# Shaping a nanobody against a melon retrotransposon protein

The target is a retrotransposon protein from the oriental melon, Cucumis melo var. makuwa, and the sequence here may be just one domain of it.

Target sequence: MKLKGKMDETEPMTETNGTVTDRSKYKKLEMPMFLGENPESWVYRAEHFFEINNLPESEKVKVAVVSFGQDEVDWYRWSHNRKKVESWEDLKSRMFEFFQTRDKRV

Starting nanobody (VHH) sequence: QVQLQESGGGLVQAGGSLRLSCAASGYSLSRLFMGWYRQAPGKEREFVAAITRRGRPGYADSVKGRFTISRDNAKNTVYLQMNSLKPEDTAVYYCAADPGTDDGTLYWGQGTQVTVSS

Predicted starting complex, target first:
């Protein structure tokens, strides 16, 4: 699995001119973009991201949707407006239903 | 406001086909997220199929491989081709569109009846 969370640079903690440069804020992993392809693979990576960041259940849907591409956000709005997405499991189920059929051929 | 009109419903024998149409006046459908829901008596409306603004289709598991959603920009119309129809597909079919407003309101047509006899 390749995580898109690499920092621009890896730097040691240094103190320059009486200031300490704290590079720990650059360790944050990036959530992979969901562009409608291979939803099972994307969900695997997203759940890994959630685990690494200790993301509480109440935040998983919000964080996932931030990482959706344009069509996928539009789909989320459409799906959510018809019936509120109540949980991460609910969101996953709807994603597999809508996007998984693309795997057979475009 | 988007006004949607469904057509193409009717009575058909199991195994048969129908093509539903959803046309709009006052708005171009080419840039709307659009879809179809259906509602059988005594049941909640359920998702059937949708097409994204960029033309990507998606389907409910119960209709995959049998139904095809498409868009014809020249006719400002979205279609649902329904093949291999089953009695359980009997429902009122509704077209819905997301105009992309901040409040997320969907616009619905009045529905067209599809009845599949055994």
């Amino acid at each position: 699995m390749k995580l898109k969370g690499k920092m621009d640079e890896t730097e040691p903690m240094t103190e320059t001119n009486g200031t300490v440069t704290d590079r720990s804020k650059y360790k944050k992993l990036e959530m992979p973009m969901f562009l409608g392809e291979n939803p099972e693979s994307w969900v695997y990576r997203a759940e890994h991201f959630f685990e690494i960041n200790n993301l509480p259940e109440s935040e998983k849907v919000k964080v996932a949707v931030v990482s959706f591409g344009q069509d996928e956000v539009d789909w989320y709005r459409w799906s959510h407006n018809r019936k509120k997405v109540e949980s991460w499991e609910d969101l996953k189920s709807r994603m597999f239903e809508f996007f998984q059929t693309r795997d057979k051929r475009v | 406001q988007v006004q949607l009109q469904e057509s193409g419903g009717g009575l058909v024998q199991a195994g048969g086909s129908l093509r539903l149409s959803c046309a709009a006046s006052g708005y171009s459908l080419s840039r709307l997220f659009m879809g179809w829901y259906r509602q059988a008596p005594g049941k909640e409306r359920e998702f059937v199929a949708a097409i994204t603004r960029r033309g990507r289709p998606g389907y409910a598991d119960s209709v995959k491989g049998r139904f095809t959603i498409s868009r014809d920009n020249a006719k400002n119309t979205v279609y649902l081709q329904m093949n291999s129809l089953k009695p359980e597909d009997t429902a009122v079919y509704y077209c819905a569109a997301d105009p992309g407003t901040d409040d997320g309101t969907l616009y619905w047509g009045q529905g067209t009846q599809v009845t599949v006899s055994s």

The site is mostly helical. It combines an aromatic patch (Trp75, Trp78, Phe98 and Phe99), an acidic stretch (Asp71, Glu72 and Asp74) and a basic and polar group (Arg77, Asn81 and Arg82). The nanobody meets it with all three CDR loops and part of its framework. Numbering runs sequentially along each chain and follows no antibody scheme.

All structures and binding effects here are computed rather than measured. Each variant is compared with the parent sequence, meaning the best design up to that point.

## CDR3 beside the target's Trp78 and Asn81

Leu106 to Lys is predicted to make a far worse binder. In the parent sequence, the leucine rests against the target's Trp78. With lysine, the nanobody has no reliably modelled position on the target, so there are no new contacts to inspect. A positive charge may be a poor replacement for a hydrocarbon here, especially with the target's Arg82 nearby.

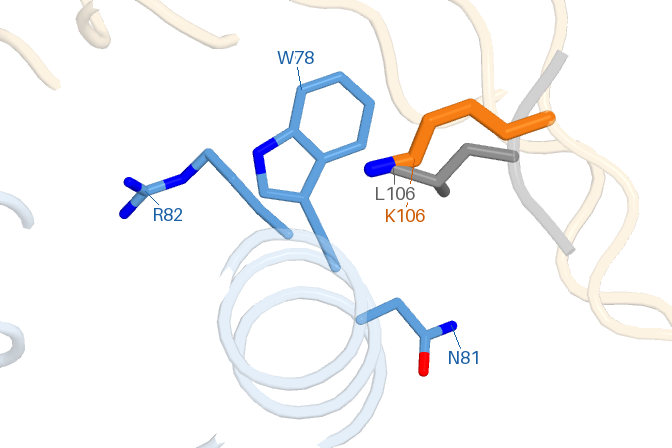
Leu106 to Lys, with the old side chain in gray, the new one in orange and the target's Trp78, Asn81 and Arg82 in blue. In every panel, a dashed line is a polar contact in that particular model; the description keeps to bonds found in a majority of the models.

With Gly104 changed to Pro, the nanobody is expected to outbind the parent sequence. The backbone hydrogen bond to the target's Asn81 survives, and the binder's Leu106 gains a contact with the target's Arg82. Glycine is unusually flexible, so replacing it may help the loop hold its bound shape. Pro104 is carried forward.

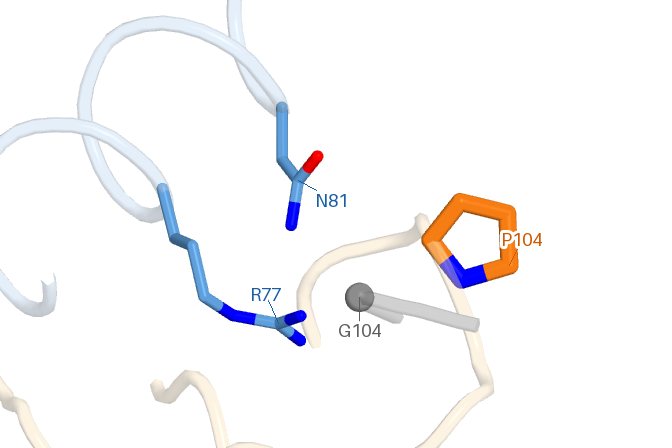
Gly104 to Pro, shown with the target's Arg77 and Asn81.

## CDR1 and CDR2 around the acidic and aromatic patches

Introduced into CDR2, Thr52 to Lys sharply lowers the predicted affinity. The threonine hydrogen bonds to the target's Asp71 and lies against both that residue and Phe98, while the lysine variant yields no dependable complex. A lysine near an aspartate sounds attractive, but this spot may simply lack room for so long a side chain.

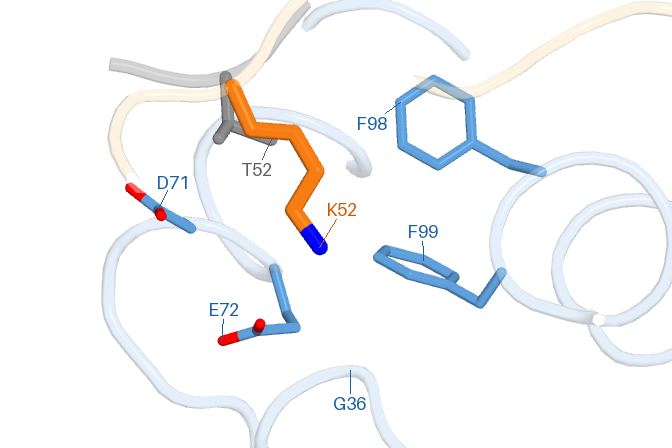
Thr52 to Lys, overlaid on the parent's bound position, with the target's Asp71, Glu72, Phe98 and Phe99.

Once Arg31 becomes Asp, the modelled binding is neither tighter nor weaker. Neither side chain makes a lasting contact with the target, which probably explains why this CDR1 position tolerates a full charge reversal. The parent sequence keeps Arg31.

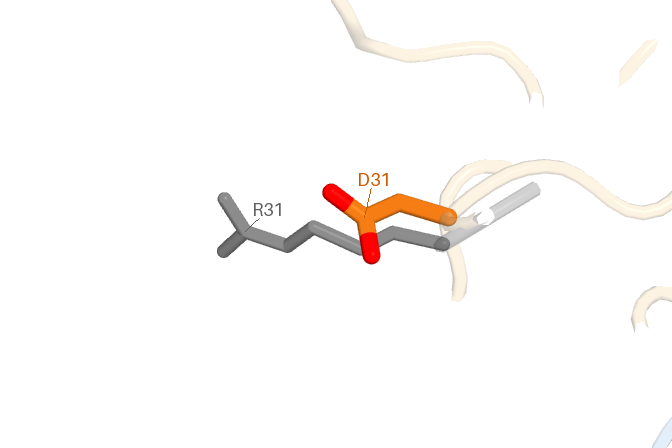
Arg31 to Asp, with no target residue near enough to be drawn.

In predicted binding, the Phe33 to Leu variant is severely impaired. The phenylalanine nestles among the target's Asp74, Trp75, Trp78 and Phe98, and with leucine no clear binding arrangement emerges. Leucine is also hydrophobic, so the size and flat face of the ring seem to be what count.

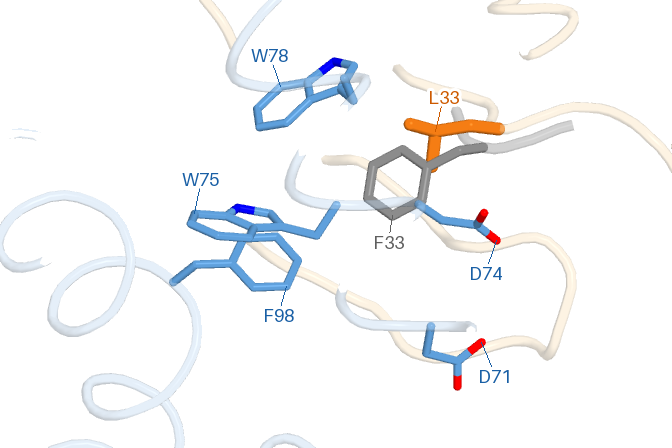
Phe33 to Leu, shown with the target's Asp74, Trp75, Trp78 and Phe98.

Modelling suggests that Phe33 to Lys greatly hinders recognition of the target. The ring that lay against the aromatic patch is gone, and again the nanobody cannot be placed with any certainty. Lysine could in principle pair with the target's Asp74, but that seems insufficient to offset losing the ring and putting a charge among aromatics.

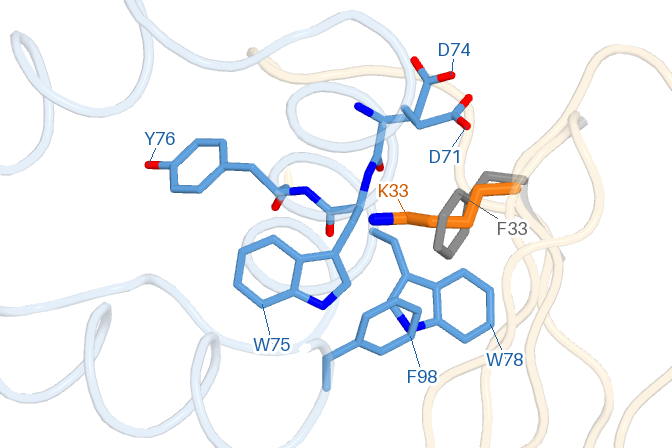
Phe33 to Lys, overlaid on the parent's bound position, with the target's Asp74, Trp75, Trp78 and Phe98.

Thr52 to Ser is computed to give a worse binder. Serine keeps a hydroxyl group, yet it only grazes the target's Asp71, losing the hydrogen bond and the contact with the target's Phe98. Threonine's extra methyl group may both fill space and keep the hydroxyl pointed at its partner.

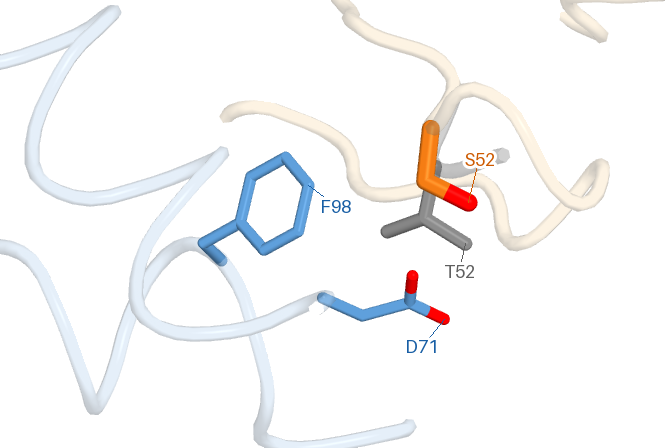
Thr52 to Ser, beside the target's Asp71 and Phe98.

With Gly58 changed to Lys, predicted binding falls far below that of the parent sequence. The glycine just brushes the target's Phe98, and the lysine variant settles into no trustworthy complex. A light contact need not mean spare room, and glycine may suit this position because it lets CDR2 approach the aromatic patch closely.

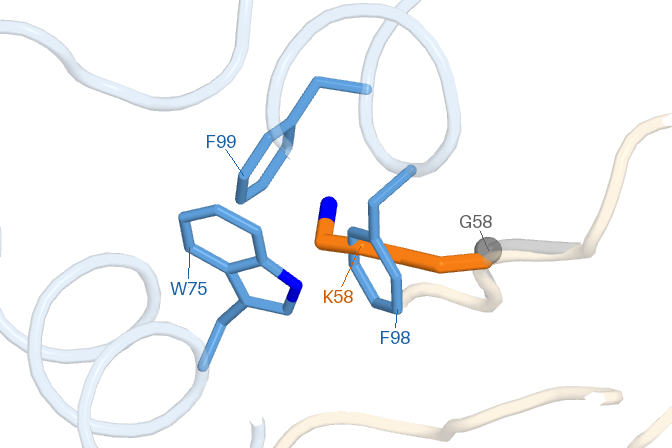
Gly58 to Lys, overlaid on the parent's bound position, with the target's Trp75, Phe98 and Phe99.

## CDR3 along the target's Arg77, Trp78 and Arg82

Introduced into CDR3, Gly100 to Leu improves the predicted affinity. Glycine hardly reaches the target's Arg77, whereas leucine lies across Asp74, Arg77 and Trp78 and adds a backbone hydrogen bond to Arg77. Covering this stretch of helix plausibly outweighs the losses elsewhere, which include the packing of the binder's Tyr37 and a salt bridge from its Arg56 to the target's Glu37. Leu100 joins Pro104 in the parent sequence.

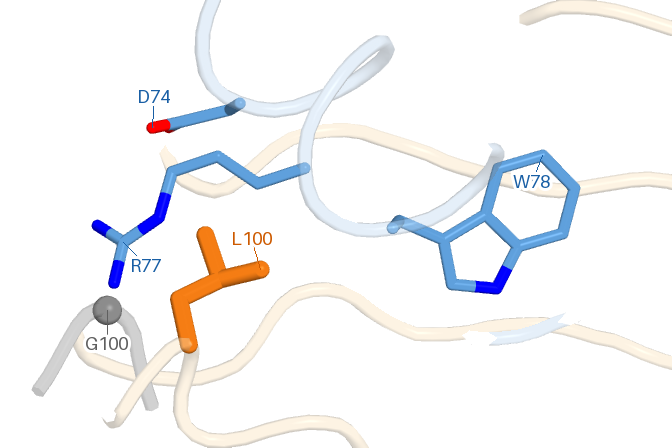
Gly100 to Leu, shown with the target's Asp74, Arg77 and Trp78.

Once Asp98 becomes Trp, the nanobody is expected to bind more weakly. The aspartate, which paired with the target's Arg77 in the starting design, now forms a salt bridge with Arg82 and touches Trp78. Tryptophan leans on the target's Arg77 and Trp78 but cannot form the bridge, and the binder's Leu100 loses its packing against those same residues. The large ring appears to compete with its neighbor for that surface.

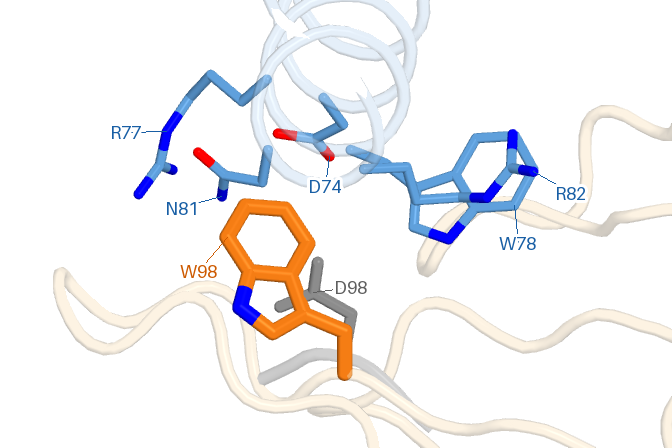
Asp98 to Trp, shown with the target's Arg77, Trp78, Asn81 and Arg82.

In computed binding, the Leu106 to Val variant is essentially unchanged. Leucine sits against the target's Arg82, which the shorter valine only skims. The binder's Asp98 and Pro104 also lose their bonds to that arginine, while its Tyr37 regains packing against the target's Trp78, perhaps in compensation. Leu106 stays, although a smaller hydrophobic residue seems acceptable.

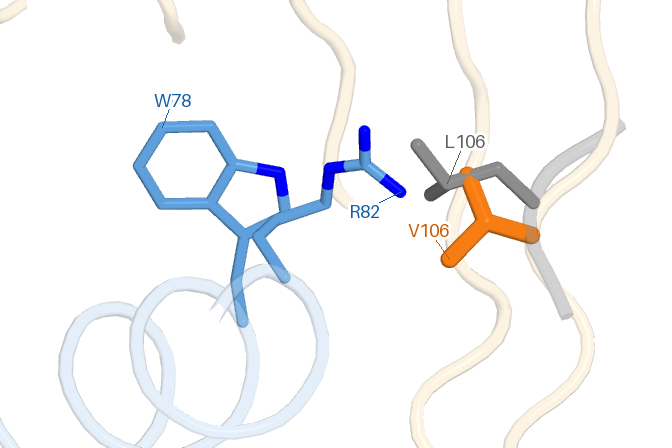
Leu106 to Val, beside the target's Trp78 and Arg82.

The calculations suggest that Asp98 to Asn strongly hinders recognition. Asparagine has nearly the same shape and still touches the target's Trp78, but it is neutral and loses the salt bridge to the target's Arg82. Other contacts shift too, including the loss of packing between the binder's Leu100 and that tryptophan. Both replacements for Asp98 point to a need for negative charge, with tryptophan's broad surface possibly recovering part of the loss.

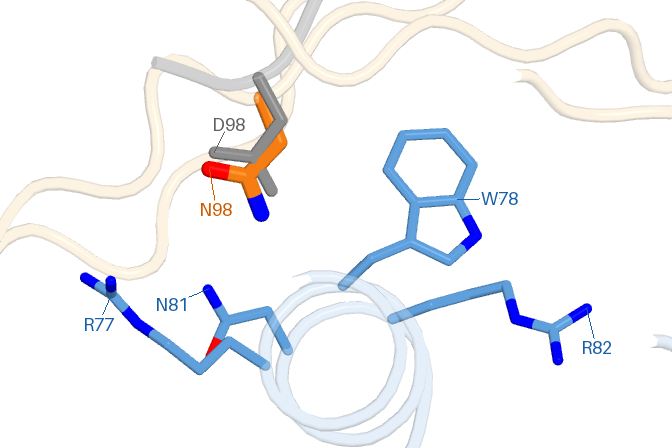
Asp98 to Asn, shown with the target's Arg77, Trp78, Asn81 and Arg82.

## The flanks of the interface

Arg56 to Gly gives a worse predicted binder. The arginine reaches from CDR2 to hydrogen bond with the backbone of the target's Gly36, and it lies along the target's Asp71 and Phe99. Glycine manages only faint contact with Asp71 and Phe98 on the target, so the long side chain probably earns its place through both reach and packing.

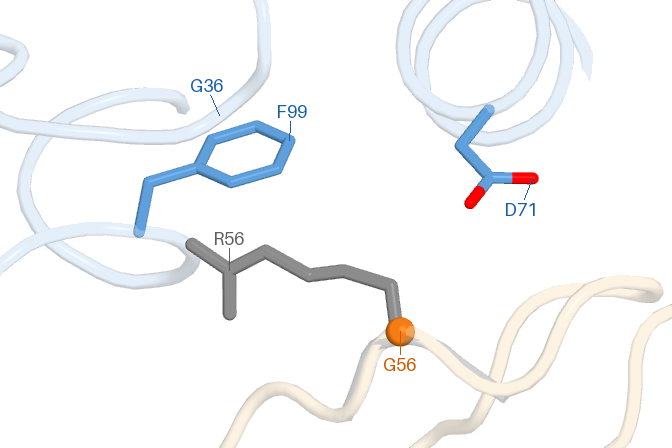
Arg56 to Gly, shown with the target's Gly36, Asp71 and Phe99.

With Pro104 changed to Arg, the nanobody is predicted to match the parent sequence. Arginine keeps the contact with the target's Asn81 but drops the backbone hydrogen bond that proline now makes to the target's Arg82. The earlier gain at this position may therefore owe more to replacing glycine than to proline's ring in particular. Pro104 is retained.

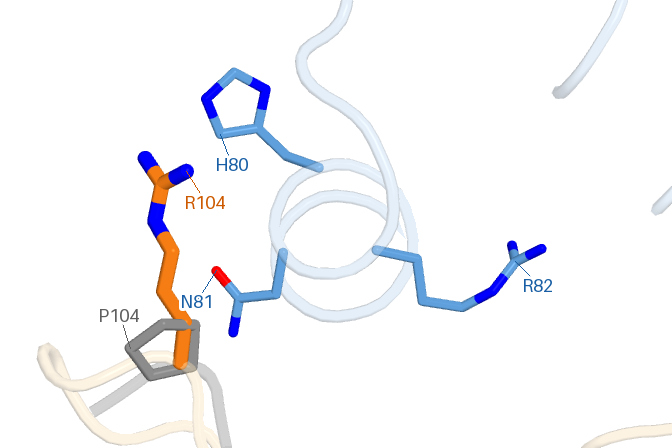
Pro104 to Arg, beside the target's His80, Asn81 and Arg82.

Introduced into CDR2, Pro57 to Glu compromises the computed affinity. Both residues make only glancing contact with the target's Phe98, so the local contacts do not explain the result. Over in CDR3, Asp98 and Pro104 lose their bonds to the target's Arg82, but the same losses came with Leu106 to Val at no evident cost.

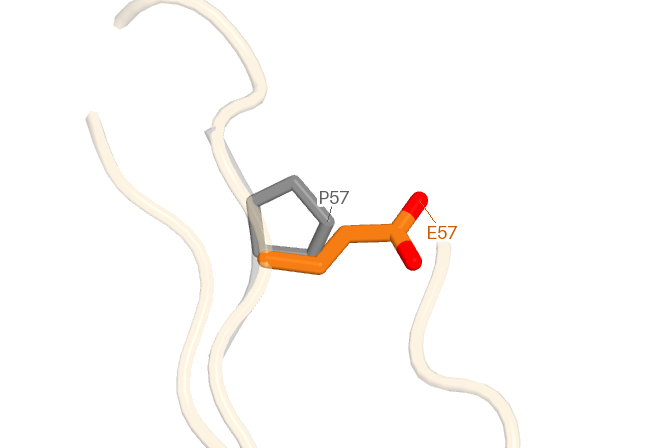
Pro57 to Glu, with no target residue near enough to be drawn.

## CDR2 facing the target's Asp71 and Phe98

Once Thr52 becomes Ile, the nanobody is modelled as a much weaker binder. Isoleucine sits against the target's Asp71 and Phe98, but it has no hydroxyl for threonine's hydrogen bond to that aspartate. Hydrogen bonds from the binder's Tyr37 and Arg54 to the target's Trp78 and Gln70, respectively, also disappear. Taken with the serine and lysine variants, this suggests that the position needs both a compact, branched shape and a hydroxyl.

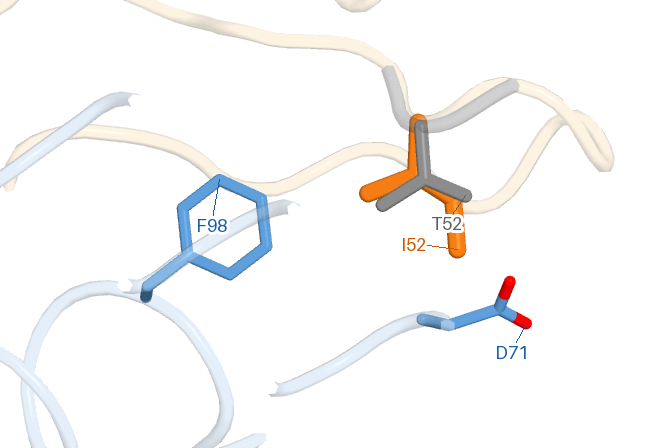
Thr52 to Ile, beside the target's Asp71 and Phe98.

In predicted binding, the Ala50 to Tyr variant is improved. Alanine already touches the target's Trp78 and Phe98, and tyrosine keeps both while reaching Trp75, probably filling space within the aromatic patch. Its CDR2 neighbors also engage the target's acidic stretch more fully: Thr52 gains a contact with Asp74, Arg53 a backbone hydrogen bond to Asp74, and Arg54 a salt bridge with Asp71. Tyr50 is kept.

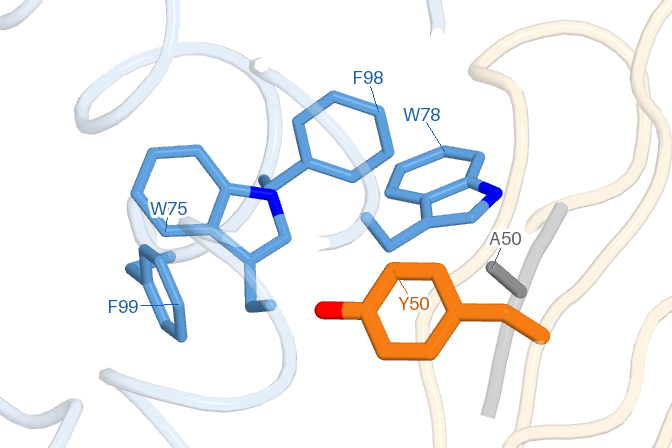
Ala50 to Tyr, shown with the target's Trp75, Trp78, Phe98 and Phe99.

## The whole interface

The best design combines Ala50 to Tyr, Gly100 to Leu and Gly104 to Pro. It is predicted to bind far better than the starting nanobody, and its modelled interface is well defined.

Final sequence: QVQLQESGGGLVQAGGSLRLSCAASGYSLSRLFMGWYRQAPGKEREFVAYITRRGRPGYADSVKGRFTISRDNAKNTVYLQMNSLKPEDTAVYYCAADPLTDDPTLYWGQGTQVTVSS

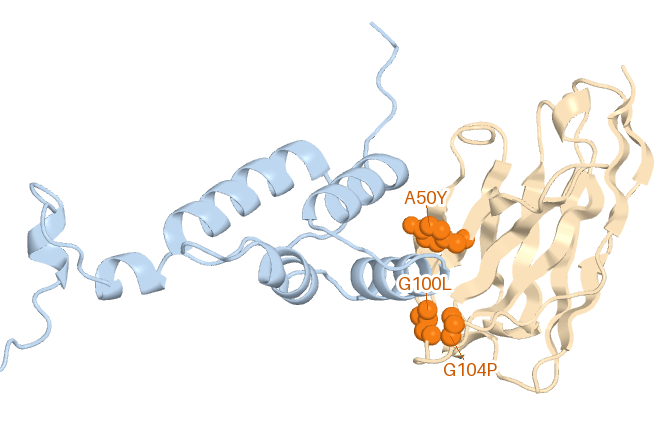
The final complex, with the target in pale blue, the nanobody in pale orange and the side chains of its Tyr50, Leu100 and Pro104 as orange spheres.

The predictions favor a binder that meets the target's aromatic patch with rings of its own, Phe33 and Tyr50, alongside the untested framework residue Phe47. Toward the acidic stretch, they favor threonine at binder position 52 for its hydrogen bond and a long arginine at 56. The binder's Arg53 and Arg54 add salt bridges there, though neither is varied. In CDR3, they favor a negative charge at 98 facing the target's Arg82, a hydrophobic leucine at 100, proline or arginine over glycine at 104, and leucine or valine at 106.

The changes to avoid, by the same predictions, are lysine at binder positions 33, 52, 58 or 106, glutamate in place of Pro57, and loss of the Arg56 side chain. Even conservative swaps are disfavored at Phe33, Thr52 and Asp98, where this target appears to want a ring, a well-placed hydroxyl and a negative charge, respectively.